# A nanobody on a proline-rich loop, one substitution at a time

Let me begin with a proline. It sits on an exposed loop of the target, in the middle of a short run of prolines, and it offers a binder a rigid, greasy surface with no charge to grip. Right beside it the character changes: two arginines, a glutamate and an aspartate line the neighbouring strands. A binder here had to satisfy both halves.

The target was a protein from the bacterium Hahella, annotated as a cAMP-binding protein of the catabolite gene activator family, and possibly shown here as a single domain. The binder was a nanobody. Everything I say about structure and binding came from computed models, and nothing was measured at the bench.

Target sequence: MFLLGEHVASVEGLLEYVNSSARSLQRLLPPSPNNIELYPGTDLFTRIPRGHLCLVRRGMLSAVMDNRVAYILQPGDVAGIEGGIKAATVSYVCEDPVELDCFSPVAFQELMKENQQLSNTWQSYVVGLMTLFSHSYGDISKEQHRPQAGFTRYKPGDVIIRQGEEADNVYTMMKGDAKVFIDEQEVGEVHEGEIFGAIAALTNAPRNATVVAGNSCTVMAVPKTQFVSLIHAHPETCFHLLENMARTINDLNRRLTGDSAAL

Starting nanobody: QVQLVESGGGLVQAGGSLRLSCAASGFTFDDADMYWYRQAPGKEREWVAAIRLDTGATRYADSVKGRFTISRDNAKNTVYLQMNSLKPEDTAVYYCNVRIYPPTSPTRKYWGQGTQVTVSA

Predicted starting complex, target first:
Amino acid sequence: MFLLGEHVASVEGLLEYVNSSARSLQRLLPPSPNNIELYPGTDLFTRIPRGHLCLVRRGMLSAVMDNRVAYILQPGDVAGIEGGIKAATVSYVCEDPVELDCFSPVAFQELMKENQQLSNTWQSYVVGLMTLFSHSYGDISKEQHRPQAGFTRYKPGDVIIRQGEEADNVYTMMKGDAKVFIDEQEVGEVHEGEIFGAIAALTNAPRNATVVAGNSCTVMAVPKTQFVSLIHAHPETCFHLLENMARTINDLNRRLTGDSAAL
Amino acid sequence: QVQLVESGGGLVQAGGSLRLSCAASGFTFDDADMYWYRQAPGKEREWVAAIRLDTGATRYADSVKGRFTISRDNAKNTVYLQMNSLKPEDTAVYYCNVRIYPPTSPTRKYWGQGTQVTVSA
């Protein structure tokens, strides 16, 4: 089995485990009278019913999901493990001719019952695949949870956020500063390094303030839909946001109560 | 040159036994899959048994399971089909077939000439 793209050393060890199990499957599985020569342009499961398990004897078979090659099966690998699961949408195609030995579900189960070593090897292969894909998913999930950085430069006086609009981004002030207005009244500032516009993302509410560039500034925009991904990938960034919110709440409470107490 | 020569066919009474042989030459014997097929008069050819020559792994059609045994002798480049408890329904021409998987070449398939097996009631 080959995974596409770059992967870490732990995935390489799992690949070898899977490939070792696949070599053993190829040795232990008997020949099938259901031999398929698959040619480019044809999906495997247009030639044979879904539910069949097809051992790659020769060539390279591409597993395709959502019009993308997800992984490549080599000799010893088995196509069709997803079986009759209707939610599973895997296509198997090739760029060069592929030879497969195919087994009906009933025939495959009988082979597993007749040979304990084959059954154990099959279990190792399936567990190896499950572990390989779980680790690969973990790595991909980290990358998908990275915020897509969008940088926008604003001139003095440009409106970054307008009160009343839908909140579709969270922002970080990378360079410069901005002023905050509520009902055209200046109520605060955004300083370099601060996160702003996050309250609307957390509360699913319209923008409660207008933010206007004070000086020329550079702002990083993260789409609202990726803000949850930022929390998952980089919790320390969200901790700083939570600290700033907590300080703001404390300052507001002191202003409401401290003015009374100071008197 | 790949050659497959079947032998051991003949006439036998129901309940009897025969052993078919397929002598093979012209390829690396331990890098191939070998099959027995049969064709009764007026019927399509059907698969009977298969063996992986490098490991000895075997598989049988349901109609012959428990009665027929496929085996190999790699020193003699020969595959056997031991047929026991023969029935009139087993009457057919039996063909040896090989699939060869060369490391750098396309898969190759060859057939023997066949041997007649007749099982009388």
């Amino acid at each position: 089995m080959f995974l596409l793209g770059e992967h870490v050393a732990s995935v390489e060890g799992l690949l070898e485990y899977v490939n070792s199990s696949a070599r053993s499957l190829q040795r232990l599985l008997p020949p099938s009278p259901n031999n398929i020569e698959l040619y480019p342009g044809t999906d495997l499961f247009t030639r044979i019913p879904r539910g069949h398990l097809c051992l790659v004897r020769r060539g390279m078979l591409s597993a395709v999901m959502d019009n993308r090659v997800a992984y490549i099966l080599q000799p010893g690998d088995v196509a069709g493990i997803e079986g009759g699961i209707k939610a599973a949408t895997v296509s198997y195609v090739c760029e060069d001719p592929v030879e497969l030995d195919c087994f009906s579900p009933v025939a495959f189960q009988e082979l597993m019952k007749e040979n304990q070593q084959l059954s154990n090897t099959w279990q190792s292969y399936v567990v190896g695949l499950m572990t390989l894909f779980s680790h690969s998913y973990g790595d991909i999930s980290k990358e998908q949870h990275r915020p897509q950085a969008g940088f926008t430069r604003y001139k003095p006086g440009d409106v970054i956020i307008r009160q009343g609009e839908e909140a579709d981004n969270v922002y970080t002030m990378m360079k410069g500063d901005a002023k905050v207005f509520i009902d055209e009244q200046e109520v605060g500032e955004v300083h370099e390094g601060e996160i702003f516009g996050a309250i609307a993302a957390l509360t699913n509410a319209p923008r409660n303030a207008t933010v206007v560039a004070g000086n020329s500034c550079t702002v990083m925009a993260v789409p609202k839909t990726q803000f949850v991904s930022l929390i998952h990938a980089h919790p320390e960034t969200c901790f700083h946001l939570l600290e700033n919110m907590a300080r703001t709440i404390n300052d507001l409470n002191r202003r409401l109560t401290g003015d009374s107490a100071a008197l | 040159q790949v050659q497959l020569v079947e032998s051991g066919g003949g006439l036998v009474q129901a309940g009897g036994s025969l052993r078919l042989s397929c002598a093979a030459s012209g390829f690396t014997f331990d890098d191939a899959d070998m099959y027995w097929y049969r064709q009764a008069p007026g019927k399509e050819r059907e698969w009977v048994a298969a063996i992986r020559l490098d490991t000895g792994a075997t598989r049988y059609a349901d109609s012959v399971k428990g009665r027929f045994t496929i085996s190999r002798d790699n020193a003699k480049n020969t595959v056997y089909l031991q047929m026991n408890s023969l029935k009139p329904e087993d009457t057919a021409v039996y063909y040896c077939n090989v699939r060869i998987y060369p490391p750098t070449s396309p898969t190759r398939k060859y057939w023997g000439q066949g041997t007649q097996v007749t099982v009388s009631a």

Numbering simply runs along each chain as shown, not by an antibody scheme.

The proline I opened with is the target's Pro31. In the starting model, the binder's Asp33, Tyr35, Ala50 and Arg52 all packed against it, while Ala57 and Arg59 covered the target's Pro30. On the charged side, the binder's Asp33 paired with the target's Arg57, and the binder's Arg99 paired with the target's Glu99. Each variant below was compared with the running best, which at first was this starting design.

## 1. Ala57Tyr

The first substitution was Ala57Tyr, in CDR2. It was strongly disfavored by the calculation, and the running best stayed as it was. Ala57 had been a small side chain resting on the target's Pro30. With tyrosine there, the model no longer settled on a trustworthy placement, so there were no new contacts to read. The likely problem was size: a bulky ring had to go where a single methyl group had fitted.

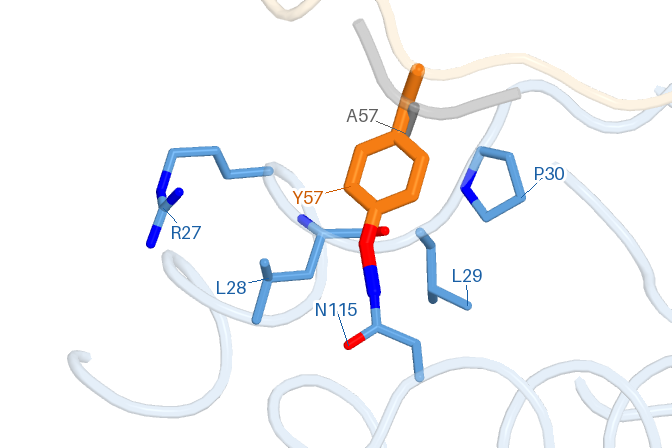
Close-up of Ala57Tyr, with the old side chain in gray, the new one in orange and the target's residues, including Arg27, Leu29 and Pro30, in blue. In every panel, a dashed line is a polar contact in that particular model; the discussion ignores those that don't recur across predictions.

## 2. Tyr35Lys

Next came Tyr35Lys, in CDR1. Predicted binding was far weaker, and the substitution was dropped. Tyr35 had packed on the target's Pro31 and hydrogen-bonded through its side chain to the backbone of the target's Ser32. The lysine model gave no reliable interface to compare. A plausible reason is the loss of an aromatic surface that suited proline, replaced by a flexible, charged chain.

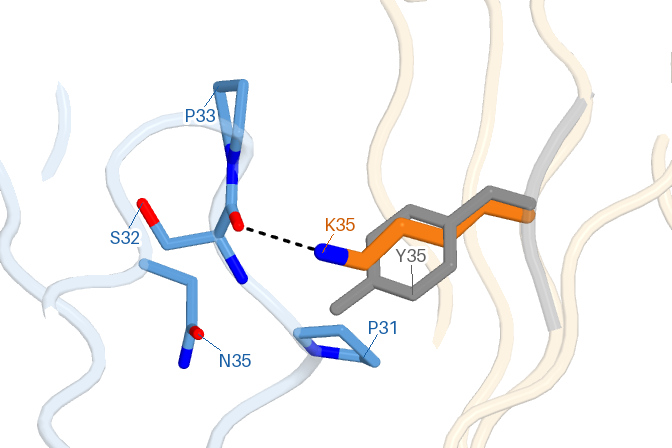
Close-up of Tyr35Lys near the target's Pro31, Ser32, Pro33 and Asn35.

## 3. Arg99Lys

Arg99Lys, in CDR3, exchanged one positively charged side chain for another. The predicted effect was positive, and Lys99 was carried forward into a new running best. Arg99 had hydrogen-bonded to the target's Asn35, packed against it, and formed a salt bridge with the target's Glu99. Lysine kept the hydrogen bond and the salt bridge, though the packing was no longer seen. Retained charge probably explains why the substitution was tolerated; the contacts do not show why it was an improvement.

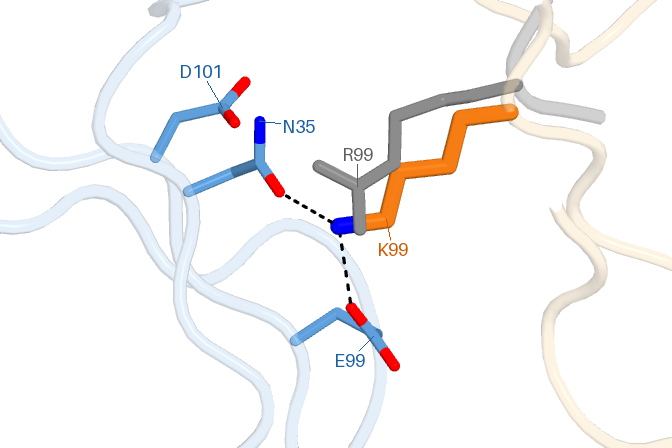
Close-up of Arg99Lys with the target's Asn35, Glu99 and Asp101.

## 4. Thr107Val

On that background, Thr107Val was tried, also in CDR3. The calculation favored it, so the running best now held both Lys99 and Val107. Threonine had packed on the target's Glu99, and valine did the same. The two are close in size, but valine has a methyl group in place of the hydroxyl. A less polar side chain may have suited this packing position better, although the list of contacts itself did not change.

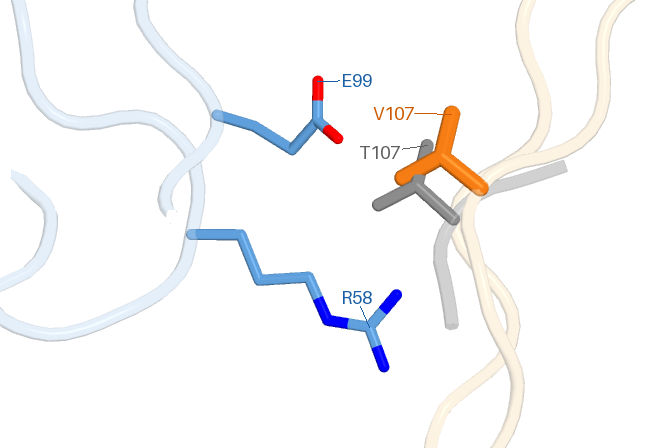
Close-up of Thr107Val with the target's Arg58 and Glu99.

## 5. Tyr101Leu

Tyr101Leu replaced an aromatic residue of CDR3 with a smaller, greasy one. Predicted binding was about the same, and the running best was kept. Tyr101 had packed across the target's Arg57, Arg58 and Glu99; leucine touched only Glu99. Elsewhere, the binder's Asp31 lost its salt bridge with the target's Arg57, and the backbone of the binder's Pro103 lost a hydrogen bond to the target's Arg58. So much lost contact might have been expected to cost something, and the model does not explain why it did not.

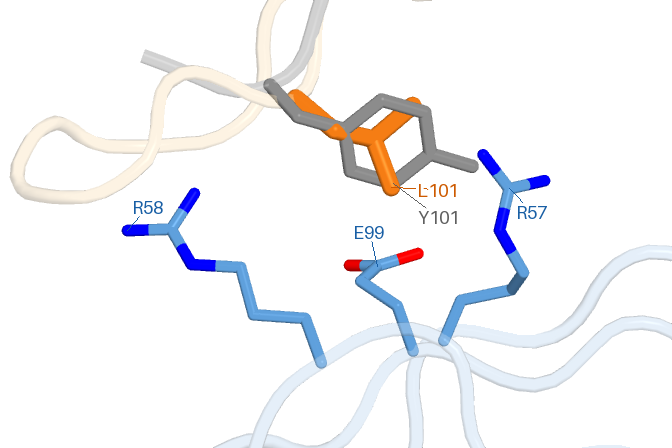
Close-up of Tyr101Leu with the target's Arg57, Arg58 and Glu99.

## 6. Ala57Tyr/Val107Gly

This variant paired Ala57Tyr with Val107Gly. It was strongly disfavored, and neither substitution was kept. In the running best, Ala57 rested on the target's Pro30 and Val107 on the target's Glu99; in the variant, no dependable arrangement emerged. Tyr57 had already failed alone on the starting design, so its bulk was probably at least part of the trouble. What glycine contributed cannot be separated out.

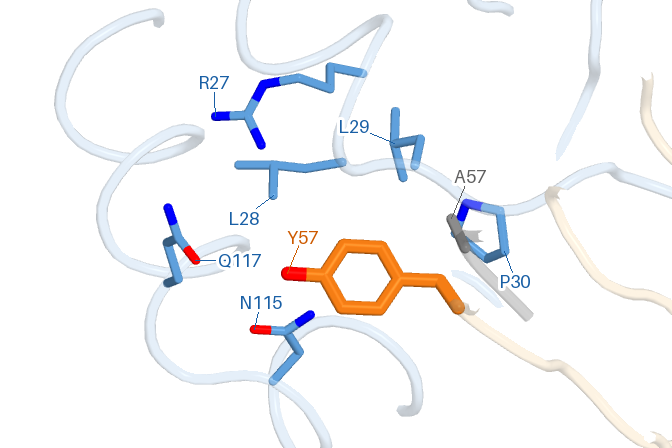
Close-up of Ala57Tyr from this double variant, with the target's Leu28, Leu29, Pro30 and Gln117 among the residues shown.

## 7. Tyr35Arg

Position 35 came up again, this time as Tyr35Arg. Predicted binding was much weaker, and Tyr35 stayed. Here there was a model to inspect. The new arginine packed on the target's Asn35 and formed a salt bridge with the target's Asp101, but the packing on Pro31 was gone. The binder's Asp31 and Asp33 both lost their salt bridges with the target's Arg57, and the binder's Arg52 lost its hydrogen bond to the backbone of the target's Gln26. As with lysine, a charged chain seems to have been a poor stand-in for the aromatic ring, even with a new ionic partner.

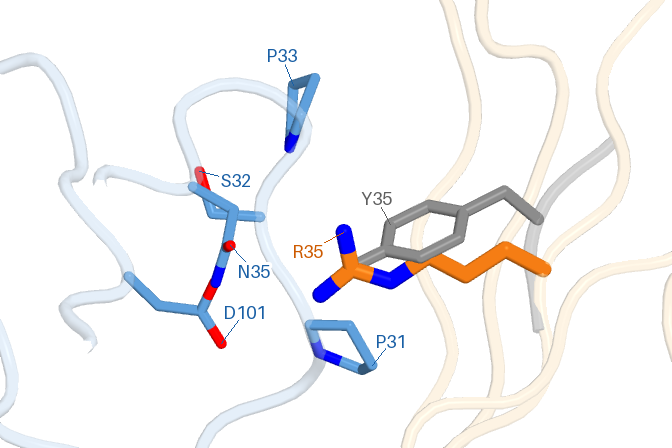
Close-up of Tyr35Arg with the target's Pro31, Ser32, Pro33, Asn35 and Asp101.

## 8. Lys99Asn/Pro103Ser

Lys99Asn and Pro103Ser were made together in CDR3. The calculation saw no real difference, and the running best was unchanged. The binder, however, had moved to a different pose. Lys99 had held the target's Asn35 and Glu99; Asn99 merely came near the target's Gly59, Met60 and Asp96. Pro103 had offered a backbone hydrogen bond to the target's Arg58, whereas Ser103 lay at the margin near the target's Arg23. Since the whole arrangement shifted, this result does not show that Lys99 was dispensable in the original one.

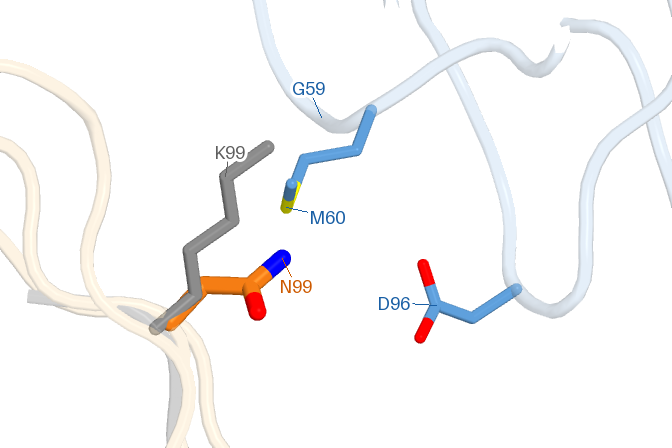
Close-up of Lys99Asn, with the old binder laid onto the new pose and the target's Gly59, Met60 and Asp96 shown.

## 9. Ala32Ile

Ala32Ile enlarged a small CDR1 residue. The predicted effect was strongly negative, and it was not adopted. Ala32 had only grazed the target's Arg57, and Ile32 made no lasting contact at all. Around it, the binder's Arg52 gained a hydrogen bond to the backbone of the target's Leu29 and a salt bridge with Asp101, but lost its packing on Gln26. The salt bridge to the target's Glu99 passed from the binder's Lys99 to its Lys109. The added bulk may have disturbed the loop, but these exchanges do not account for so large a drop.

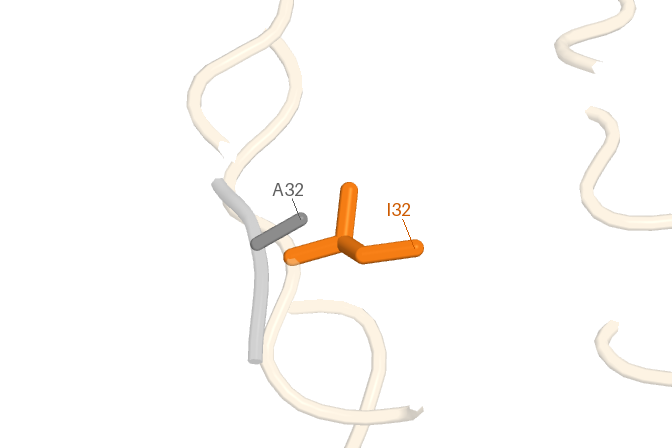
Close-up of Ala32Ile, where no target residue lies close enough to be drawn.

## 10. Asp33Ser/Arg59Ser

Asp33Ser and Arg59Ser removed one negative and one positive charge at once. Predicted binding was far weaker, and both originals were retained. Asp33 had packed on the target's Pro31 and paired with Arg57, despite the like charge of Asp101 nearby; Ser33 kept only the packing. Arg59 had packed on the target's Pro30, Phe103 and Leu111 and hydrogen-bonded to Ser32. Ser59 reached only Pro30 and the backbone of Pro31. The binder's Lys99 also lost its salt bridge with the target's Glu99. Lost charge and lost reach are both reasonable suspects, but the pair cannot be untangled.

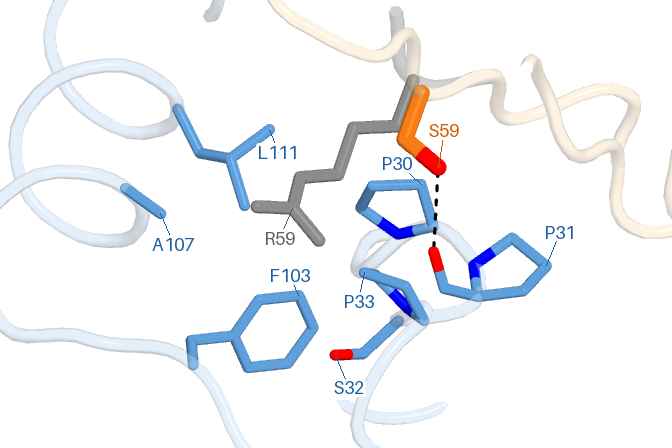
Close-up of Arg59Ser with the target's Pro30, Pro31, Ser32, Phe103 and Leu111 among the residues shown.

## 11. Thr58Ser/Thr104Asn

Thr58Ser, in CDR2, was combined with Thr104Asn, in CDR3. Predicted binding was stronger, and both substitutions joined Lys99 and Val107 in the running best. Yet the contacts hardly moved. Residue 58 sat at the fringe of the target's Pro30 before and after, and residue 104 did likewise beside the target's Arg58. The model offers no explanation for the gain, and neither substitution can claim it alone.

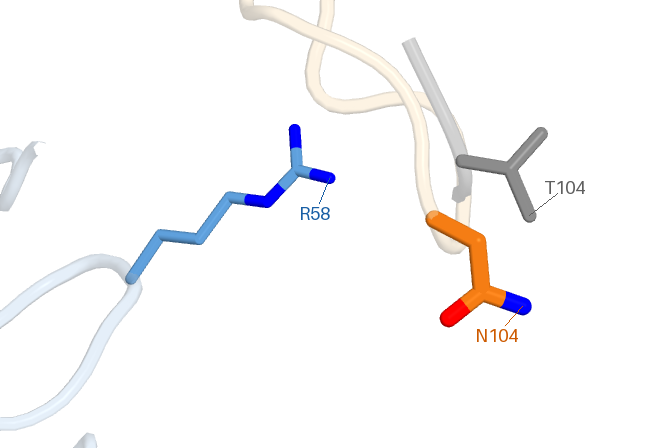
Close-up of Thr104Asn with the target's Arg58.

## 12. Asp31Ser

Asp31Ser took a negative charge out of CDR1. The calculation disfavored it, and Asp31 stayed. Its salt bridge with the target's Arg57 vanished, and serine found no steady partner, although the binder's Lys109 picked up a hydrogen bond to the target's Asn35. The missing charge beside an arginine probably mattered. The Leu101 variant had lost this same salt bridge without a predicted penalty, but there the aspartate itself was still present.

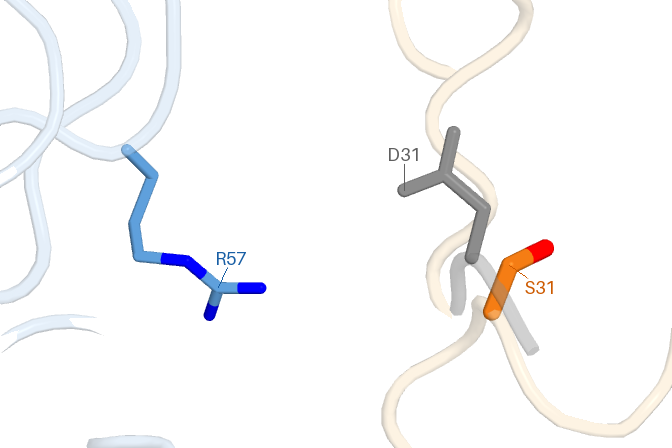
Close-up of Asp31Ser with the target's Arg57.

## 13. Pro106Lys

Pro106Lys put a long, charged side chain into CDR3. Predicted binding was essentially level with the running best, which did not change. Both proline and lysine lay at the outskirts of the interface, near the target's Arg58 without a firm contact. That marginal position probably explains why the substitution mattered so little.

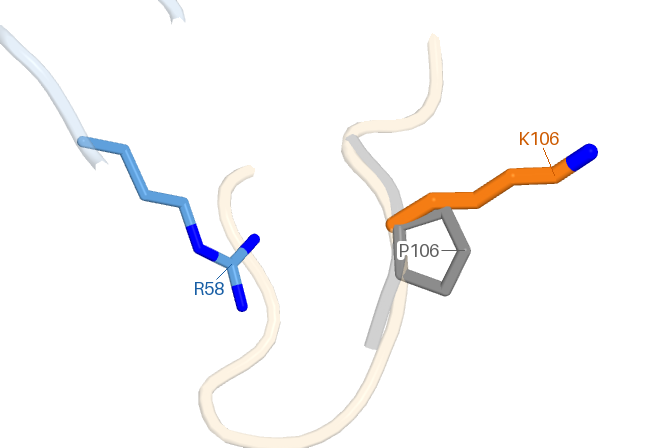
Close-up of Pro106Lys with the target's Arg58.

## 14. Tyr101Phe/Lys109Arg

Tyr101Phe and Lys109Arg were introduced together. Predicted binding was weaker, and neither was kept. Phe101 still packed on the target's Arg57, Arg58 and Glu99, just as tyrosine had. Arg109 gained a hydrogen bond to the target's Asn35, where Lys109 had only been nearby. Against that, the binder's Asp31 lost its salt bridge with the target's Arg57. That loss may have contributed, but the variant does not reveal which substitution was responsible.

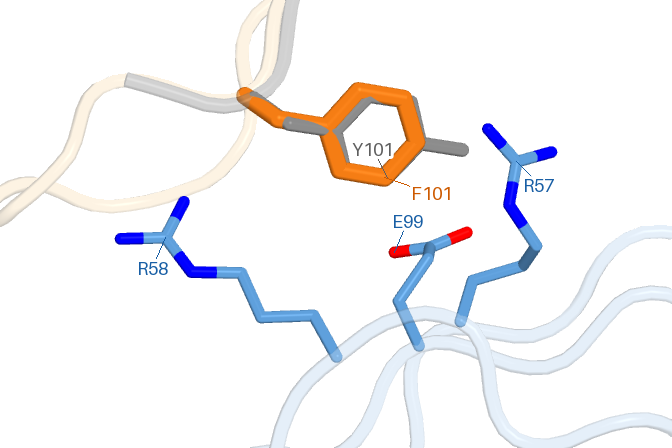
Close-up of Tyr101Phe with the target's Arg57, Arg58 and Glu99.

## 15. Thr55Ser

Thr55Ser trimmed a methyl group from CDR2. The calculation rated it about equal to the running best, so Thr55 remained. Threonine had packed on the target's Arg27 and hydrogen-bonded through its side chain to that residue's backbone, and serine did both. The shared hydroxyl is the likely reason the two were interchangeable.

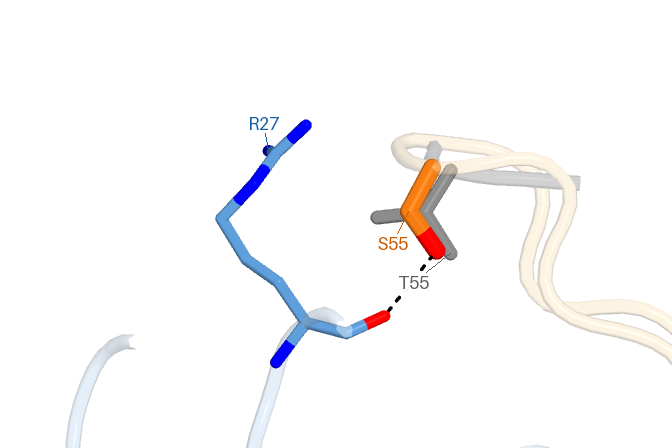
Close-up of Thr55Ser with the target's Arg27.

## The overall best design

The best design was therefore the one reached with Thr58Ser/Thr104Asn. Relative to the start it carried Arg99Lys, Thr107Val, Thr58Ser and Thr104Asn, and its predicted binding was far stronger than that of the starting nanobody.

Final nanobody: QVQLVESGGGLVQAGGSLRLSCAASGFTFDDADMYWYRQAPGKEREWVAAIRLDTGASRYADSVKGRFTISRDNAKNTVYLQMNSLKPEDTAVYYCNVKIYPPNSPVRKYWGQGTQVTVSA

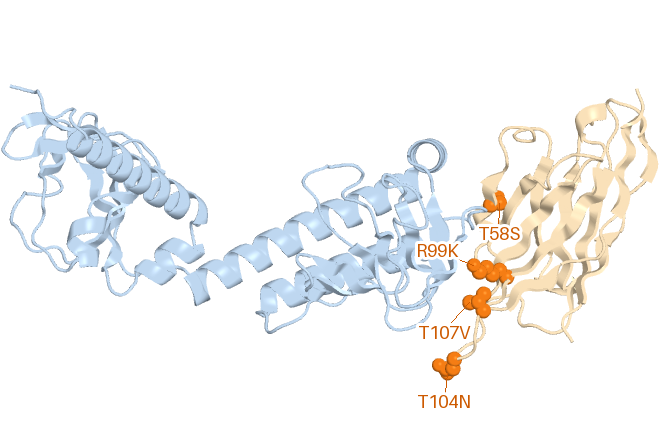
The whole final complex, with the target in pale blue, the binder in pale orange and the side chains that differ from the start as orange spheres.

## What this target wants from a binder

Over the proline loop, the predictions favored a close, mostly uncharged fit. Position 35 wanted its aromatic tyrosine; lysine and arginine both fared badly. Position 57 wanted something small, since tyrosine failed alone and again in a pair. Position 32 also favored alanine over bulkier isoleucine. At position 55, a small side chain with a hydroxyl was enough.

Toward the target's arginines, the predictions favored acidic side chains. Asp31 was supported by its own test. Asp33 looked similar, but it was only ever replaced together with Arg59, so the value of each remains uncertain. Facing the target's Glu99 and Asn35, a positive charge at position 99 worked, with lysine preferred to arginine; the asparagine result was clouded by a second substitution and a changed pose. Beside it, position 107 favored compact, greasy valine over threonine, while glycine was never tested alone.

Other positions were more forgiving. Leucine at 101 and lysine at 106 changed little, though phenylalanine at 101 came out worse alongside Arg109. Ser58 and Asn104 helped as a pair, for reasons the contacts do not show.

For the next design, then, the predictions favor keeping the tyrosine on the proline, the small residues small, and the charges opposite their partners. They advise against bulk at 57 or 32 and against a positive charge at 35, even one that finds a salt bridge.